The starting design is a nanobody modelled against a RidA family protein from Coriobacteriales. All structures are computed, and every statement about binding is a prediction from a modelled interface, not a measurement.

Target sequence: MYSIFTPDAPQPSGTFSQGASAARYVFVSGQLPIDPASGVLRDASIGVQTVQVIRNVEAVLADVGLGIDSVCKVTLFLTDLNDLEAVDEVCSERFEKPYPARSVVGVSALPHGASIQMECVACR

Starting binder sequence: QVQLVESGGGLAKPGGSLRLSCVATGTIYRIFIMGWYRQAPGKDRELVAEILVSRSAYYADSVKGRFTISRDDAKNAVYLQMSDLKSEDTAVYYCNIFELLRGSRSATFDEYWGQGTRVTVSS

Here is the predicted structure of the unmutated complex.
């Protein structure tokens, strides 16, 4: 098992890595809609925040030679489950069939006041 | 490269209406997210409205029921119909778009901003 680091995704600020590779699986830490260049949350609509979390996931995967098409499991954390339709519209432009397995969870809050967090598992 | 040209700003009386337009020009494949932001003097830039390809629209609480966003994909344009204008709506309004590259695996979304159009609401 080894940890994943890239300057093209938000830097971790605790006892975790941006991702980890183990055997055929790559685990991407939950991505918040933080701009990796500024280190600050995208203060924007749910649509733009979803674009940013997908970009951050892609950056972590790219470090190990994978793309979004290698993702086999997605977990979405939303502060407002009514946002799911907009999130799905953004996701439909980046994810292709066969779609990953997915969970969607409503939460009371996310760090930095984010509206969405995306956690992924990819397979080599 | 994409350039955004905003128009339609100007002076309005309280209770009046204005229609902002933003047209994207240059080499454009497909615009996915279009939106309007505003910045009043001494304040941070804030979201006003956003519209997706499906025409699903999202509005800041301060403008709900008064402003309507729309898009014309044939013209690569986004519009903001502002009604029942208030002095608090005085700001520079910025167009924002995200371009999606179909089939690309190395590029996801490109973001562009306009130069802004000033809206002043005063009696």
């Amino acid at each position: 098992m080894y940890s994943i680091f890239t300057p093209d995704a938000p830097q971790p600020s605790g006892t975790f890595s941006q991702g980890a590779s183990a055997a055929r699986y790559v685990f991407v830490s939950g991505q918040l809609p933080i701009d990796p260049a500024s280190g600050v949350l995208r203060d924007a609509s749910i649509g733009v925040q979803t674009v940013q979390v997908i970009r951050n996931v892609e950056a972590v995967l790219a470090d190990v030679g994978l793309g979004i098409d290698s993702v086999c499991k997605v977990t979405l954390f939303l502060t407002d489950l009514n946002d799911l339709e907009a999130v799905d519209e953004v996701c439909s432009e980046r994810f292709e069939k066969p779609y990953p397995a997915r969970s969607v969870v409503g939460v009371s809050a996310l760090p930095h006041g984010a509206s969405i967090q995306m956690e992924c598992v990819a397979c080599r | 490269q994409v350039q955004l040209v905003e128009s339609g700003g100007g002076l309005a009386k309280p209770g009046g209406s204005l229609r902002l337009s933003c047209v994207a020009t240059g080499t454009i494949y497909r615009i996915f997210i279009m939106g309007w932001y505003r910045q009043a003097p001494g304040k941070d830039r804030e979201l006003v409205a956003e519209i997706l390809v499906s025409r699903s629209a999202y509005y800041a609480d301060s403008v709900k029921g008064r402003f309507t966003i729309s898009r014309d994909d044939a013209k690569n344009a986004v519009y903001l119909q502002m009604s029942d204008l208030k002095s608090e709506d005085t700001a520079v309004y910025y167009c924002n778009i995200f371009e999606l590259l179909r089939g690309s695996r190395s590029a996801t979304f490109d973001e562009y901003w306009g130069q802004g159009t000033r809206v002043t609401v005063s009696s």

Numbering is sequential along each chain, with no antibody scheme applied. The binder sits across the target's helical stretches I46–E58 and D83–R94 and adjoining loops. CDR1 reaches target G47, V48, V90 and E93, while CDR2 meets S45, A86 and E89. CDR3 lies against target V48, V51, R55, E93 and R94 and forms a salt bridge with R42. Each trial swaps binder residues in the best design so far, called the baseline.

## Trial 1

Calculations indicate that Y58->I with F109->H strongly disfavors complex formation. In the baseline, Y58 packs against target A86, while F109 lies against V51, R55 and R94. The variant has no reliable pose. Polar histidine may suit that partly nonpolar patch poorly, but neither swap is isolated.

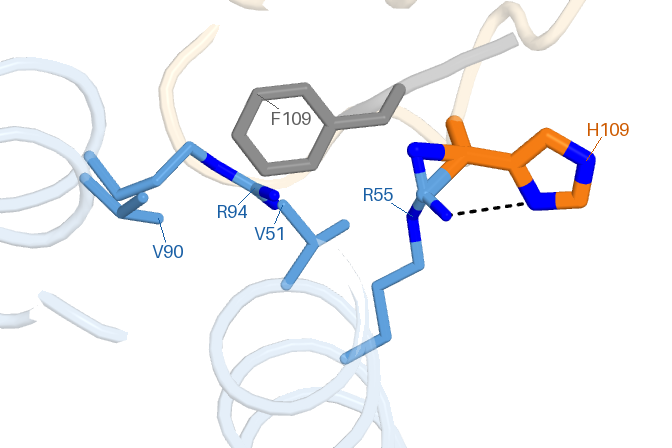
F109->H is shown near target V51, R55, V90 and R94, with the old side chain gray, the new one orange and target residues blue. In every panel, a dashed line is a polar contact in that particular model; the text counts only contacts that most of the models share.

## Trial 2

After I33->Q, Y58->E and R105->N, the binder likely binds far more loosely. No dependable pose emerges. I33 normally covers target G47 and V48, Y58 meets A86, and R105 has no stable contact. Placing polar groups against those nonpolar surfaces is a plausible cost.

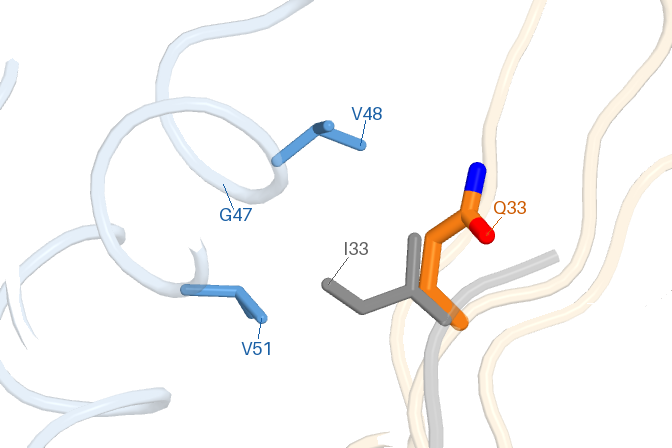
I33->Q is shown beside target G47, V48 and V51.

## Trial 3

V53->I with S56->D is a predicted loss for binding. V53 hydrogen-bonds to target E89 through a backbone contact, and S56 only grazes that glutamate. Aspartate could be repelled there, although the variant's pose is too uncertain to confirm this.

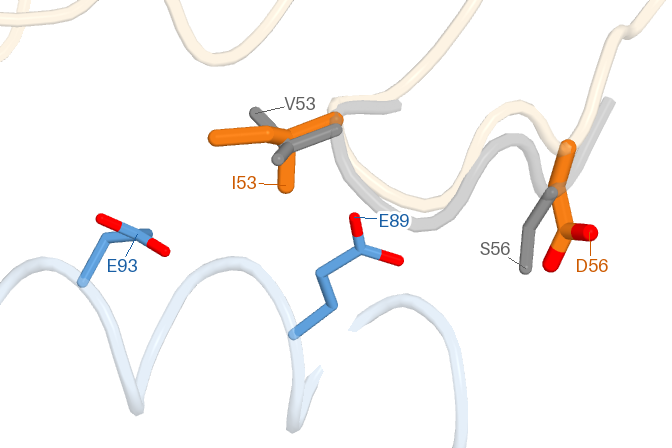
V53->I and S56->D are shown with target E89 and E93.

## Trial 4

Swapping in F32->I, Y58->H and G103->D is expected to strengthen binding. I32 keeps the packing against target E93 but gives up V90, H58 leaves A86, and position 103 still has no stable contact. Elsewhere, binder R30 gains packing against target E93 and binder R102 pairs with target E96, so the benefit may be indirect. All three swaps enter the baseline.

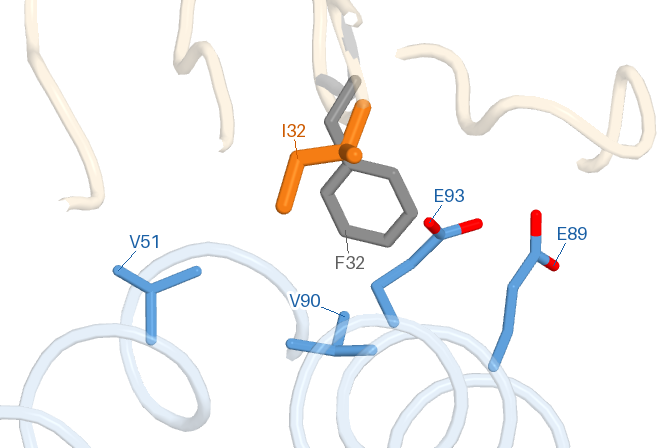
F32->I is shown with target V51, E89, V90 and E93.

## Trial 5

The variant with I32->M, L52->S and H58->F is modelled as a poorer binder. M32 still meets target E93, and F58 picks up S45. S52 trades leucine's packing against target A86 and E89 for a hydrogen bond to E89, which may not repay the lost nonpolar cover. Binder V53 also loses its backbone bond to E89.

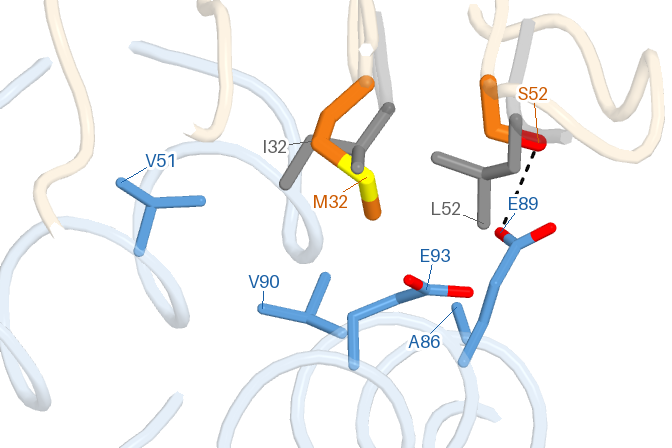
I32->M and L52->S are shown with target V51, A86, E89, V90 and E93.

## Trial 6

Calculations indicate that R30->A with F109->L strongly disfavors the complex. No convincing pose remains. Alanine cannot reproduce R30's salt bridge with target E93, and leucine offers less surface than F109 to target V51, I54, R55 and R94. Either change could contribute.

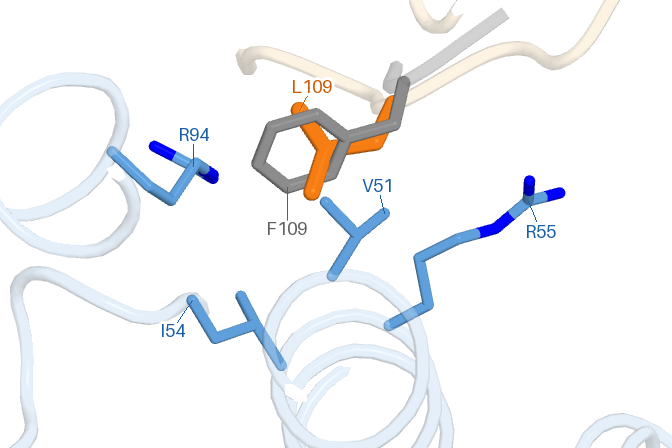
F109->L is shown with target V51, I54, R55 and R94.

## Trial 7

After I32->E and S54->A, binding is likely looser. E32 forms a salt bridge with target R94 but sits close to the like-charged E93, against which I32 packs in the baseline. A54 loses serine's hydrogen bonds to target E89 and contacts E93 instead. The pose shifts and binder R30 loses its hold on E93, suggesting that the new charge pair comes at too high a price.

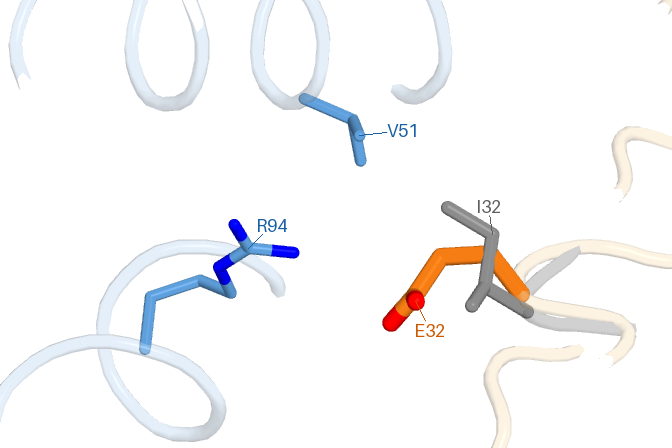
I32->E is shown with target V51 and R94, with the old binder overlaid on the new pose.

## Trial 8

R30->N, I32->N and R102->Y together amount to a large predicted loss. The swaps remove the arginines paired with target E93 and E96, along with the isoleucine resting on E93. The model cannot place the variant reliably, plausibly because it matches this acidic edge less well.

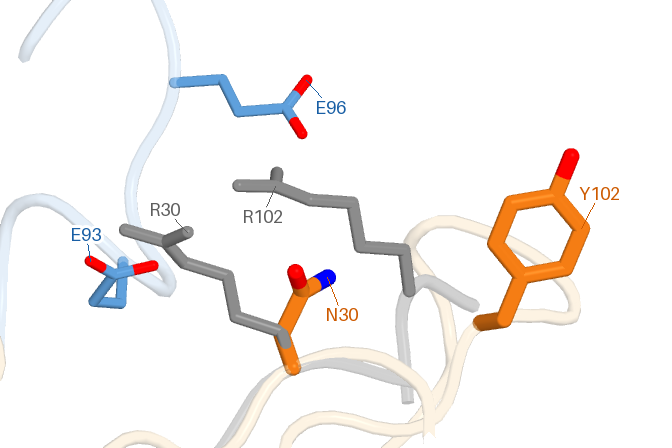
R102->Y and R30->N are shown with target E93 and E96, with the variant overlaid on the earlier pose.

## Trial 9

Swapping in R105->G and F109->L is expected to weaken binding. L109 retains phenylalanine's contacts with target V51, I54, R55 and R94, and neither residue at 105 has a stable partner. Binder E50 loses a bond to target G47 while other contacts appear, so the cause is unclear. The pose survives F109->L here, which hints that R30->A contributes to the collapse in trial 6.

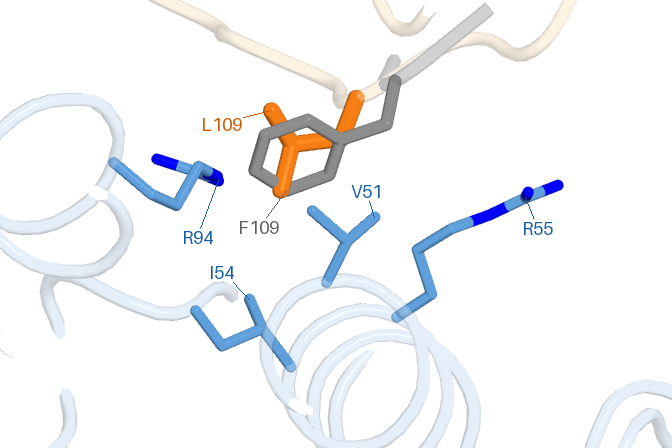
F109->L is shown against target V51, I54, R55 and R94.

## Trial 10

The variant with V53->R and T108->S is modelled as an improved binder. R53 keeps the backbone bond to target E89 and adds a salt bridge with E93. Where T108 has no stable contact, S108 hydrogen-bonds to target E58 and packs against R94. These gains apparently outweigh the loss of binder R102's bridge to target E96 and R30's packing on E93. Both swaps join the baseline.

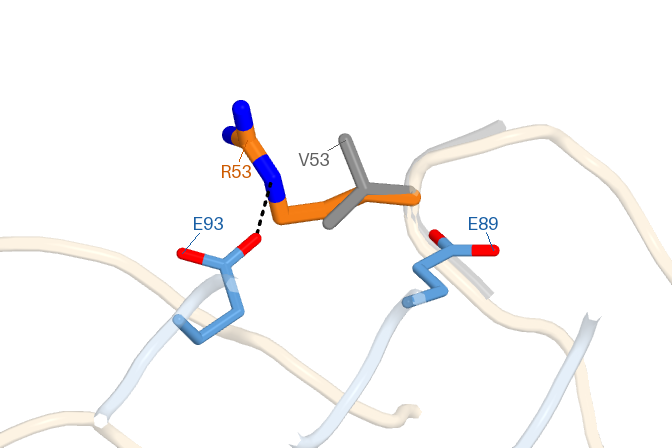
V53->R is shown with target E89 and E93.

## Trial 11

Calculations indicate that S56->I with A107->K favors complex formation. I56 packs against target E85 and A86, where serine makes no lasting contact. A107 only brushes target E58, whereas K107 packs against R94, makes a backbone hydrogen bond with it and pairs with E96. Both side chains seem to extend the interface with suitable chemistry, and both are carried forward.

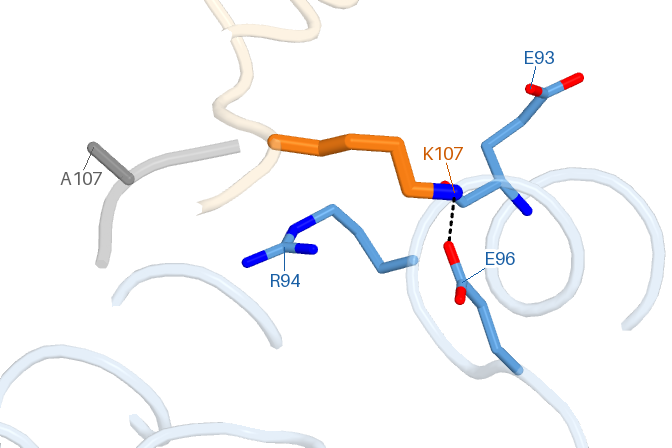
A107->K is shown with target E93, R94 and E96, with the old binder overlaid on the new pose.

## Trial 12

After I33->K, L52->I and F98->L, the binder likely binds much more loosely. No trustworthy pose is found. Lysine brings charge to I33's site on target G47 and V48, isoleucine changes the shape presented to A86 and E89, and leucine shrinks F98's cover of V48 and V51. Their separate costs are unknown.

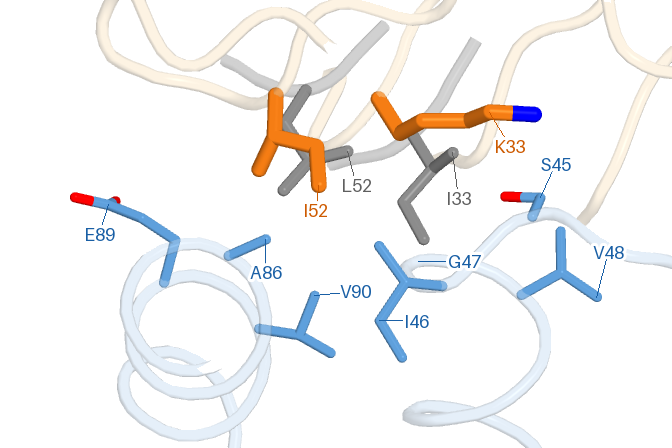
L52->I and I33->K are shown with target S45 to V48, A86, E89 and V90.

## Trial 13

S54->R with K107->P is a predicted setback for binding. R54 keeps the backbone bond to target E89 and packs against it, but loses serine's side-chain bond and forms no salt bridge. P107 gives up lysine's contacts with target R94 and E96 and merely skims E58. New contacts from binder S108 apparently do not compensate.

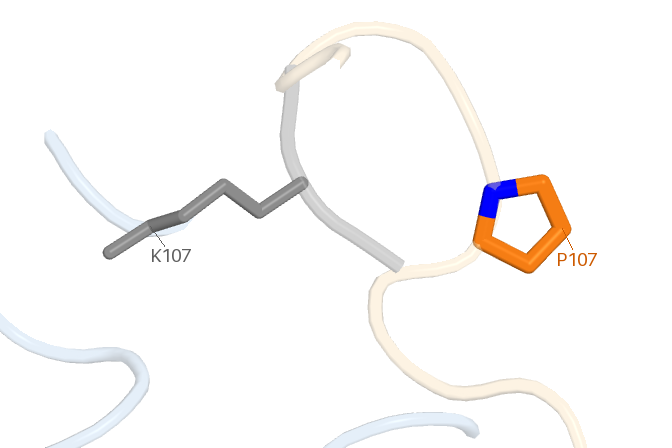
K107->P is shown with the old binder overlaid on the new pose and no target residue near enough to draw.

## Trial 14

Swapping in L52->T and K107->G is expected to weaken binding greatly. T52 replaces packing against target A86 and E89 with a hydrogen bond to E89, much as serine does in trial 5. G107 loses target R94 and E96, and binder E50 loses bonds to the backbone of target S45 and G47. Reduced packing and the missing salt bridge probably both contribute.

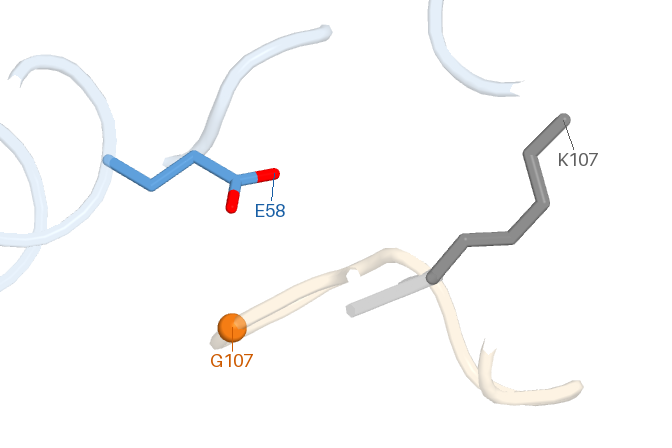
K107->G is shown with target E58, with the old binder overlaid on the new pose.

## Trial 15

The variant with I32->L and R102->P is modelled as roughly equivalent to the baseline. L32 keeps target E93 and adds V90, while position 102 has no stable contact before or after. Similar aliphatic side chains appear to serve at position 32. The baseline is unchanged.

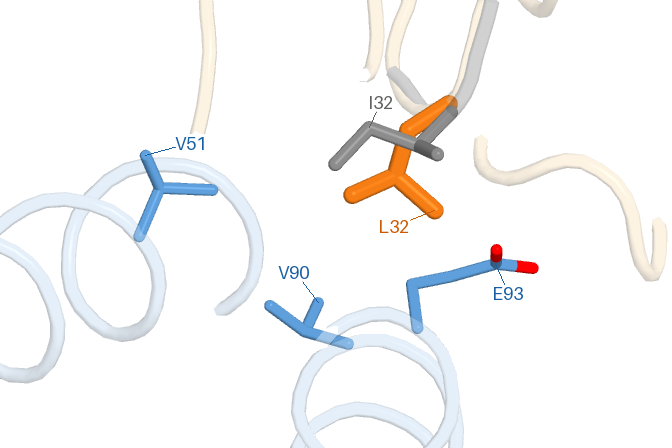
I32->L is shown with target V51, V90 and E93.

## Final design and target preferences

The best design comes from trial 11 and carries F32->I, V53->R, S56->I, Y58->H, G103->D, A107->K and T108->S. It is predicted to bind far better than the start, with moderate confidence in the modelled interface.

Final binder sequence: QVQLVESGGGLAKPGGSLRLSCVATGTIYRIIIMGWYRQAPGKDRELVAEILRSRIAHYADSVKGRFTISRDDAKNAVYLQMSDLKSEDTAVYYCNIFELLRDSRSKSFDEYWGQGTRVTVSS

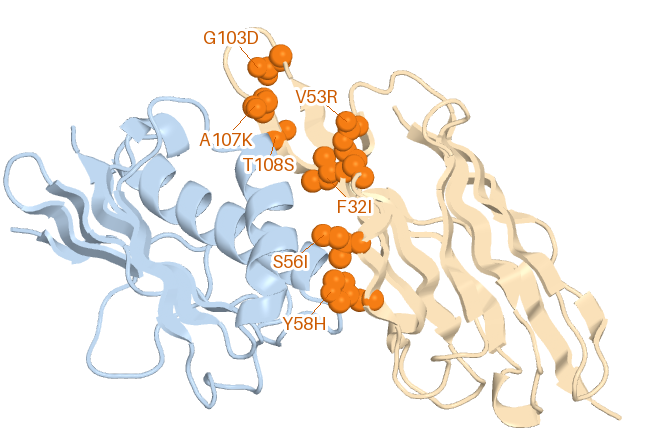
The final complex is shown with the target pale blue, the binder pale orange and side chains that differ from the start as orange spheres.

Because swaps are always combined, preferences at single positions are inferences. The predictions favor nonpolar cover from binder I33, F98 and F109 over target G47, V48, V51 and I54, and from binder L52 and I56 around target A86. Isoleucine or leucine suits binder position 32, against target E93.

Around this packing, they favor binder R30 paired with target E93, binder K107 with target E96, and binder E111 with target R42. Binder S54 supplies a small hydrogen-bond donor for target E89, and binder E50 bonds to the target backbone at S45, G47 and V48. R53 and S108 arrive in a favorable trial, but the R53 salt bridge and S108 contacts do not persist in the final model.

The predictions argue against acidic side chains near target E89 and E93, polar replacements at binder positions 33 and 52, smaller side chains at 98 and 109, and removal of the positive charge at 30 or 107.